Nanobody mutations at the interface with an IrrE N-terminal-like domain

The target is an IrrE N-terminal-like domain-containing protein from Prokaryotic dsDNA virus sp.

Target sequence: MKQLYHWEIQSIIDSYDLESIYFITDSSRLKGQYIAEDDAIILNPKQTKKEFTLSLLHEICHALDCKKLGVTKYLKKYNQASQIALHNGLDFYNDNKWEIRAEKFAHREYKLLKFNKKEK

Starting nanobody, numbered sequentially: QVQLVESGGGLVQPGGSLRLSCAASGFNLDYVLINWYRQVPGQGLEWVTSIASDDDDLYADSVKGRFTVSRDNPKSTVSLQMNSLKPEDTGVYYCMAFYGPLREDAHWGQGTQVTVSS

In silico complex, binder last:
Amino acid sequence: MKQLYHWEIQSIIDSYDLESIYFITDSSRLKGQYIAEDDAIILNPKQTKKEFTLSLLHEICHALDCKKLGVTKYLKKYNQASQIALHNGLDFYNDNKWEIRAEKFAHREYKLLKFNKKEK
Amino acid sequence: QVQLVESGGGLVQPGGSLRLSCAASGFNLDYVLINWYRQVPGQGLEWVTSIASDDDDLYADSVKGRFTVSRDNPKSTVSLQMNSLKPEDTGVYYCMAFYGPLREDAHWGQGTQVTVSS
């Protein structure tokens, strides 16, 4: 299965108005990561094309939310959501509303990318 | 390298107090969610309390009013003051650091034993 080229990744990022985002691949990570202080996305390239694209879109959602709120406010609200999940006996990551939001965003936007590609 | 080290555990009689400490190295406590968990025999791992960088703290119902969590960022430590201890508070206490969307991994300390018994 063929992986995305770097220019394809950048094209996807650019379509979301994320003008200064920095992108890195790193096979030592589990899936992906958004680093708010550096405005950077790091993805593990050892994923299928579909998994990699979904991971990219997941981290783009974090970047968009961080851009809207600012780094300090975004990280504070993220930690509060993890505390609420823990208080409710749930998982601090998987049940964090910002992670649920990013996963829903990723699947929705993935469908839109596939829909647009059939115009080729 | 990120490292968390718990200390202050021990044997205490019911009604007594202990103060646990979690020393962090290799990262900044800003924007970090620090958690205390305990492993109680037969119950698995139980969340006890958390504290965010802006002093937002939450407690499990079973410890609320008895336990107090606090931060000392210049010393890179988080403390857990445990008062009015009960036999059911016996367990291994772990601190855990989680830094939101920057890292998907939690960093755990080695644990410290707390025993509440006559």

All structures and mutation effects here are computed predictions, not measurements.

For the binder carrying Leu33Met and Leu102Ser, predicted association is disfavored relative to the incumbent, the best design so far and initially the starting nanobody. Leu33 in CDR1 rests against target Gln83, while Leu102 in CDR3 only grazes target Gln33, Tyr34 and Ile35. The variant has no reliable pose, and neither mutation can be blamed from this trial alone.

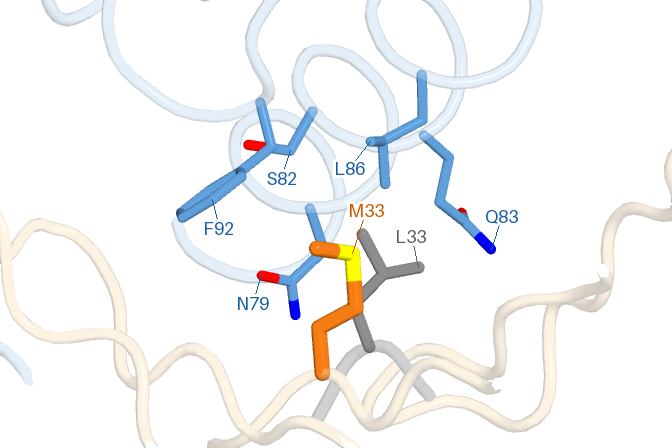
Leu33Met near target Asn79, Gln83 and Leu86, with the old side chain gray, the new one orange and target residues blue. Here and below, any dashes link polar atoms that lie close in one sampled model; the text goes by what most predictions agree on, which may be fewer bonds.

The Ser50Ala and Tyr99Gly variant is predicted to bind far worse. Ser50 in CDR2 hydrogen-bonds to target Gln83, and Tyr99 in CDR3 lies against target Glu37 and hydrogen-bonds to it. Both mutations remove a hydroxyl, so either loss could matter, but no dependable pose emerges.

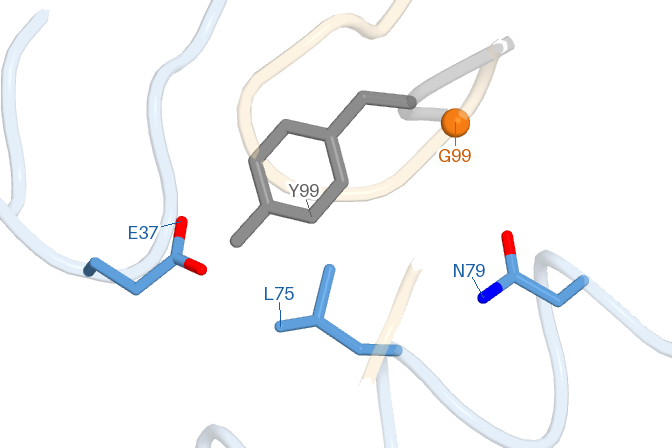
Tyr99Gly with target Glu37, Leu75 and Asn79.

When Leu33Met alone is introduced, predicted binding declines sharply. The model cannot place this variant with confidence. Branched leucine may fit against target Gln83 in a way that the longer, more flexible methionine cannot.

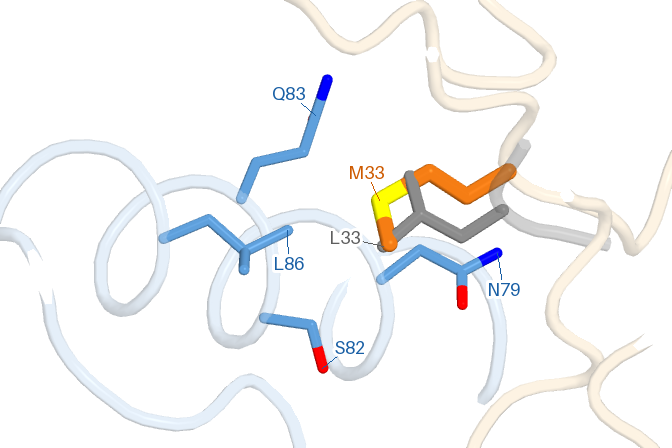
Leu33Met with target Asn79, Ser82, Gln83 and Leu86.

The binder carrying Met96Thr is predicted to fall far short of the incumbent. Met96 in CDR3 meets the ring of target Phe92. Threonine may be too short and polar to replace it, though the new pose is too uncertain to tell.

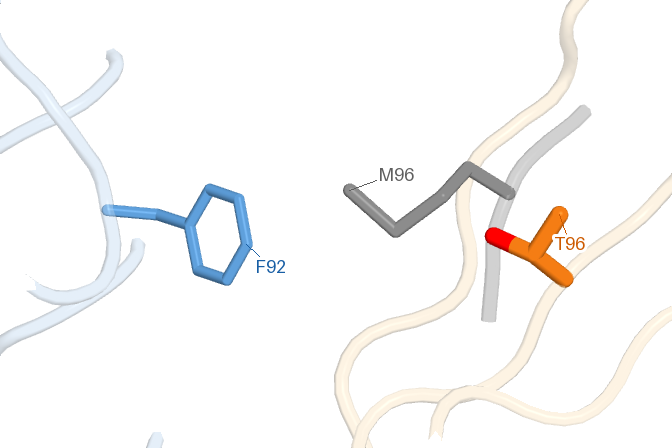
Met96Thr with target Phe92.

Asn35Asp is a large predicted loss for binding. Asn35 in CDR1 only brushes target Leu86, and the variant's placement is unresolved. That slight contact explains little, but a negative charge may be costly in nonpolar surroundings.

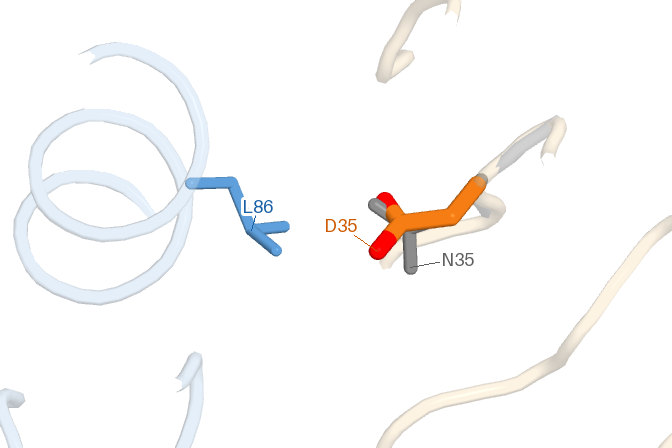
Asn35Asp, laid onto the earlier design's pose, with target Leu86.

With Tyr31Arg, predicted association is less favorable than the incumbent's. Tyr31 in CDR1 leans on target Leu75. Arginine gives up the aromatic ring, and there is no trustworthy pose to show what it offers in return.

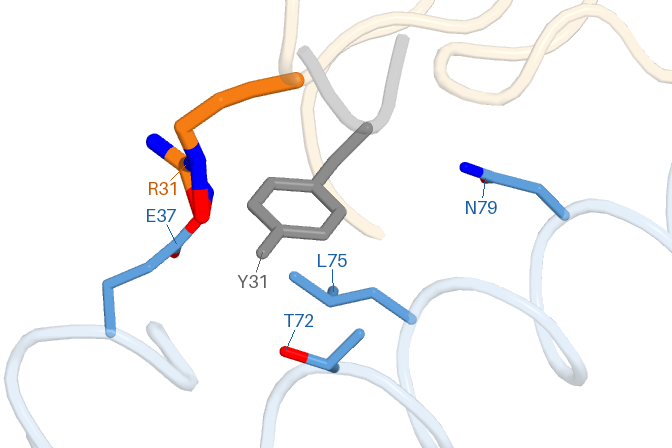
Tyr31Arg with target Glu37, Thr72, Leu75 and Asn79.

The Asp54Ser variant shows no real gain or loss in predicted binding, so the incumbent stays. Asp54 in CDR2 forms a salt bridge with target Lys76, whereas serine simply touches that lysine. The charge pair seems dispensable, as solvent-exposed ones often are.

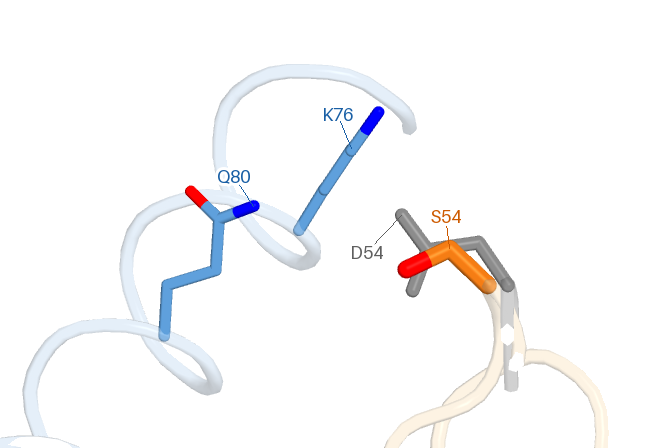
Asp54Ser with target Lys76 and Gln80.

When Leu102Ser is introduced by itself, predicted binding improves, and this variant becomes the incumbent. Where leucine skimmed target Gln33, Tyr34 and Ile35, serine settles against Gln33, and binder Glu104 gains a salt bridge with target Arg29. A small polar residue may let CDR3 sit more closely. The result also points to Leu33Met as the liability in the first trial.

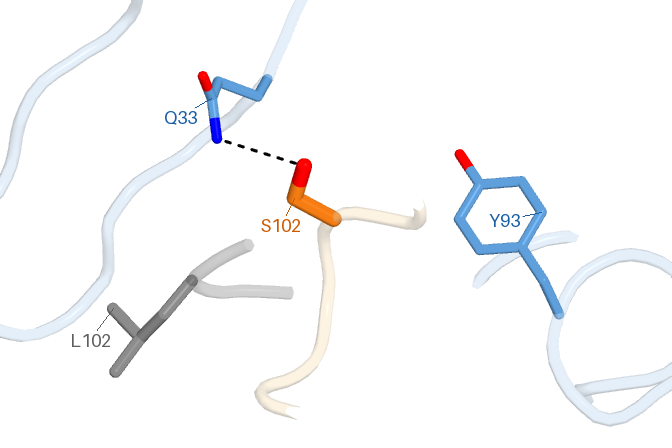
Leu102Ser with target Gln33 and Tyr93, the old binder laid onto the new pose.

The binder carrying Tyr31Lys is predicted to underperform the incumbent. Tyr31 now touches target Glu37 and Leu75 and makes a backbone hydrogen bond with Asn79. Lysine retains only the Glu37 contact and forms no salt bridge, so its charge apparently buys nothing.

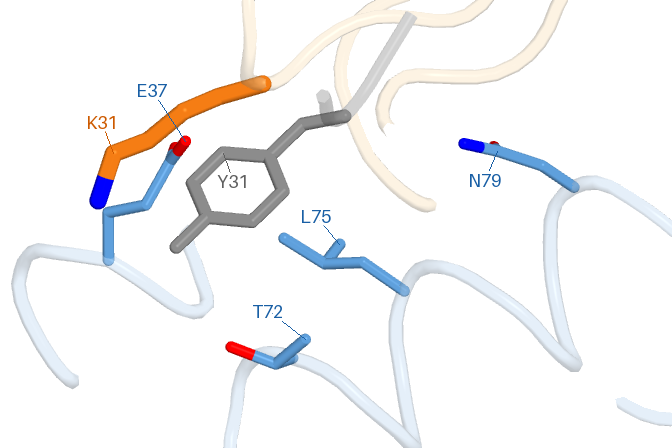
Tyr31Lys with target Glu37, Thr72, Leu75 and Asn79.

Ser50Arg is a heavy loss for predicted binding. The small serine hydrogen-bonds to target Gln83, and the variant yields no credible pose. Arginine probably needs more room than there is against this target helix.

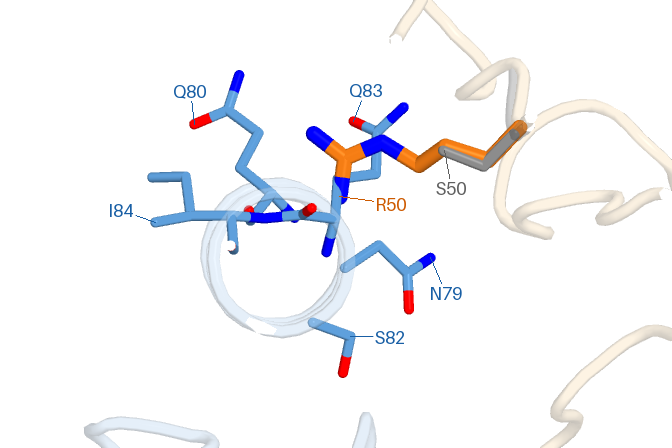
Ser50Arg, laid onto the earlier design's pose, with target Asn79, Gln80 and Gln83.

For the binder carrying Tyr31Arg and Gly100Pro, predicted association is disfavored relative to the incumbent. Arg31 keeps the contacts with target Glu37 and Leu75 and adds a salt bridge to Glu37, but loses the backbone hydrogen bond with Asn79. In CDR3, Pro100 presses on target Tyr78, which glycine hardly reached, and binder Ala52 meets target Asn79. These mostly attractive changes do not explain the decline.

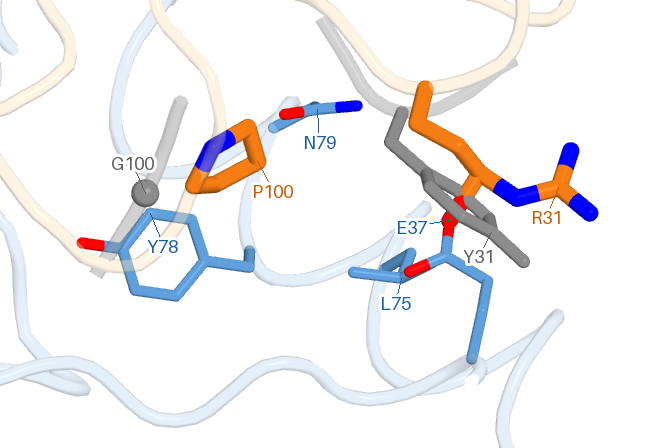
Tyr31Arg and Gly100Pro with target Glu37, Leu75, Tyr78 and Asn79, the old binder laid onto the new pose.

The Arg103Lys variant is predicted to bind about as well as the incumbent and is not kept. In CDR3, lysine preserves arginine's contact with target Tyr93 but drops its salt bridge to target Asp91. That bridge therefore seems to contribute little.

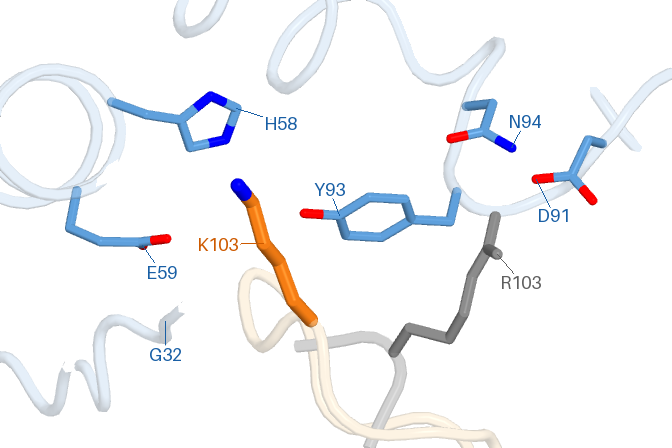
Arg103Lys with target Glu59, Asp91 and Tyr93.

When Leu58Val and Pro101Leu are introduced, predicted binding holds steady, and neither is carried forward. Val58 in CDR2 touches target Gln83 and His87, just as leucine does. Leu101 in CDR3 extends proline's contacts with target His62 and Tyr78 to Tyr34 and Tyr74. Either both mutations are neutral or their effects cancel.

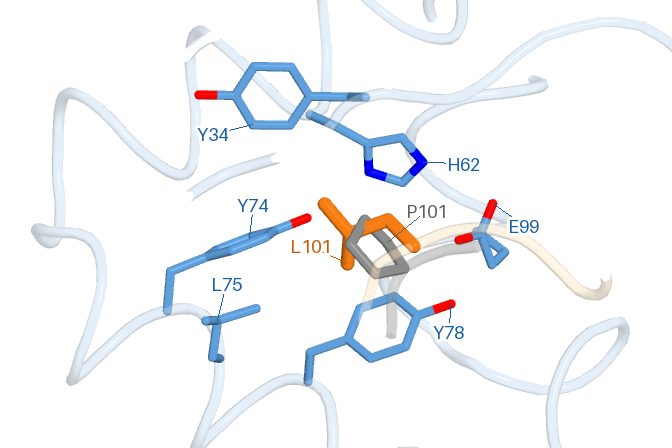
Pro101Leu with target Tyr34, His62, Tyr74 and Tyr78.

The binder carrying Pro101Phe trails the incumbent in predicted binding. Phenylalanine reaches target Tyr34, Tyr74 and Leu75 as well as His62 and Tyr78, but binder Glu104 loses its salt bridge with target Arg29. The bulky ring may fill this aromatic pocket at the price of shifting the loop.

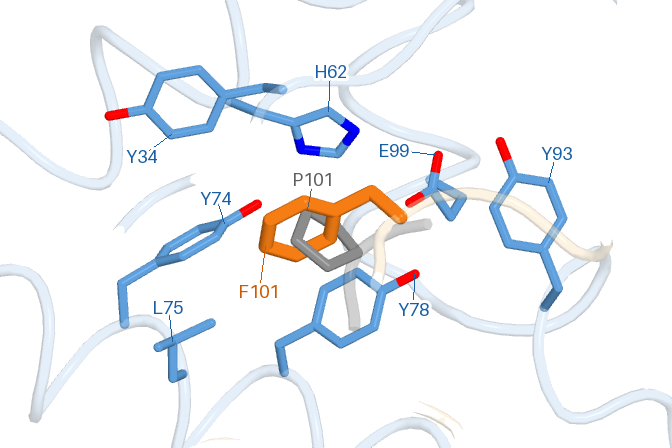
Pro101Phe with target Tyr34, His62, Tyr74, Leu75 and Tyr78.

Gly100Pro with Pro101Leu is a predicted gain for binding, and both enter the incumbent. Pro100 lies against target Leu75 and Tyr78. Leu101 contacts target Tyr34, His62, Tyr74, Leu75 and Tyr78 and adds a backbone hydrogen bond with Tyr78, while binder Leu33 parts from target Asn79. Moving the proline one place earlier may keep the loop rigid while letting leucine fill the pocket, though neither mutation has been tested alone.

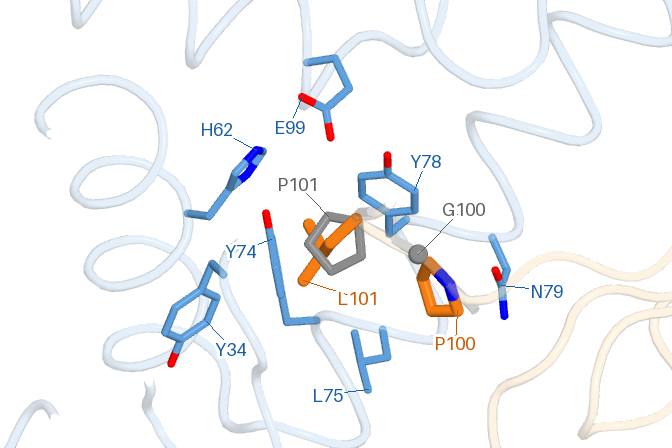
Gly100Pro and Pro101Leu with target His62, Tyr74, Leu75 and Tyr78.

With Tyr31Arg on this background, predicted association is strongly favored, making the variant the new incumbent. Arginine gives up tyrosine's contact with target Leu75 and its hydrogen bonds with Thr72 and Asn79, and forms a salt bridge with Glu37. Elsewhere, binder Leu33 regains target Asn79, Ser50 moves against target Gln83, and Asp56 pairs with target Lys76. Binder Asp54, Pro100 and Leu101 lose packing against target Lys76, Leu75 and Tyr34, respectively.

This variant differs from the earlier Tyr31Arg and Gly100Pro variant only by Leu101, and both have the Glu37 bridge. Arginine's benefit thus appears to depend on how CDR3 is seated, and the bridge alone cannot account for it.

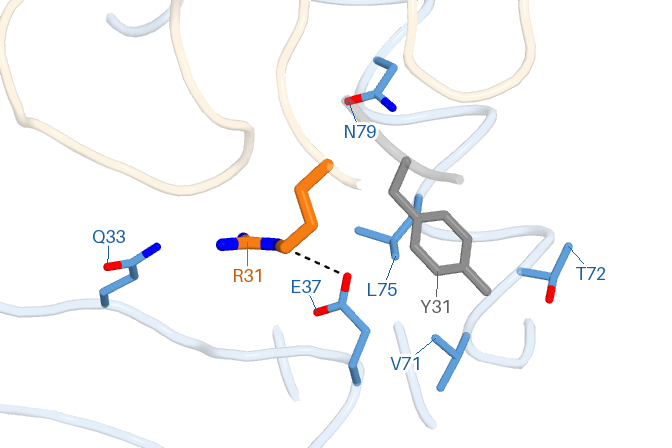
Tyr31Arg with target Glu37, Thr72, Leu75 and Asn79.

The Leu33Phe and Phe98Trp variant is predicted to bind far worse. Phe33 keeps target Asn79 but exchanges Gln83 for Leu75. Trp98 in CDR3 keeps target Ser82 and Phe92 but trades Leu86 for Tyr78 and Asn79. Binder Ser50 no longer nestles against target Gln83, and binder Arg103 comes close to the like-charged target Lys31. The larger rings may together push the binder out of register, but their effects cannot be separated.

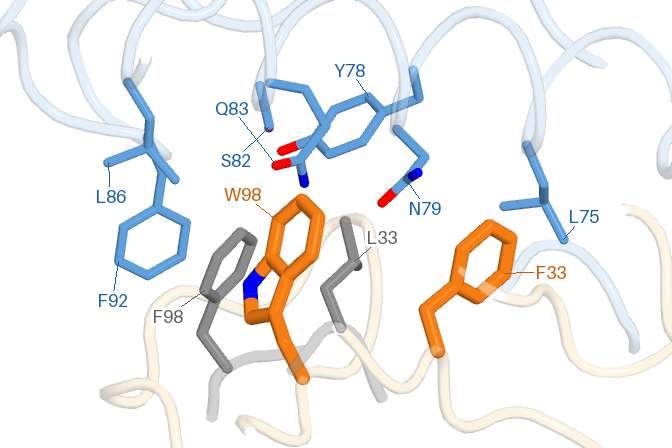
Leu33Phe and Phe98Trp with target Asn79, Gln83, Leu86 and Phe92.

The best design overall carries Tyr31Arg, Gly100Pro, Pro101Leu and Leu102Ser. It has a confidently modelled interface and is predicted to bind far better than the starting nanobody.

Final sequence: QVQLVESGGGLVQPGGSLRLSCAASGFNLDRVLINWYRQVPGQGLEWVTSIASDDDDLYADSVKGRFTVSRDNPKSTVSLQMNSLKPEDTGVYYCMAFYPLSREDAHWGQGTQVTVSS

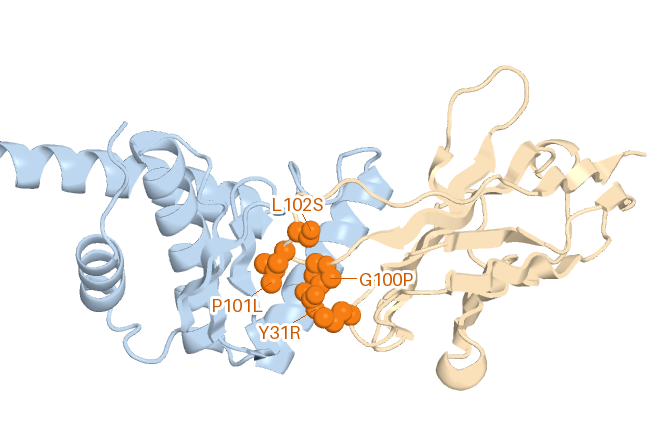
The final complex, with the target pale blue, the binder pale orange and side chains that differ from the start as orange spheres.

Against this target, the predictions favor a close fit along the helix running from Tyr74 to His87. Binder Leu33 and the small, hydrogen-bonding Ser50 meet target Gln83, with Trp47, Asp56, Leu58 and Asp61 adding contacts along the same helix. Nonpolar Met96 and Phe98 cover target Phe92. The pocket of target His62, Tyr74 and Tyr78 suits a medium-sized leucine at binder position 101, preceded by proline and followed by a small polar serine. With that loop in place, arginine at binder position 31 is favored opposite target Glu37. The salt bridges of binder Asp54 and Arg103 appear less important where tested.

The predictions argue against methionine at binder position 33, enlarging 33 and 98 together, or stripping the hydroxyls from 50 and 99 together. They also disfavor lysine at 31, aspartate at 35, arginine at 50, threonine at 96 and phenylalanine at 101. Extra contacts do not guarantee better predicted binding, and a mutation rejected on one background can be worth retesting once a nearby loop has changed.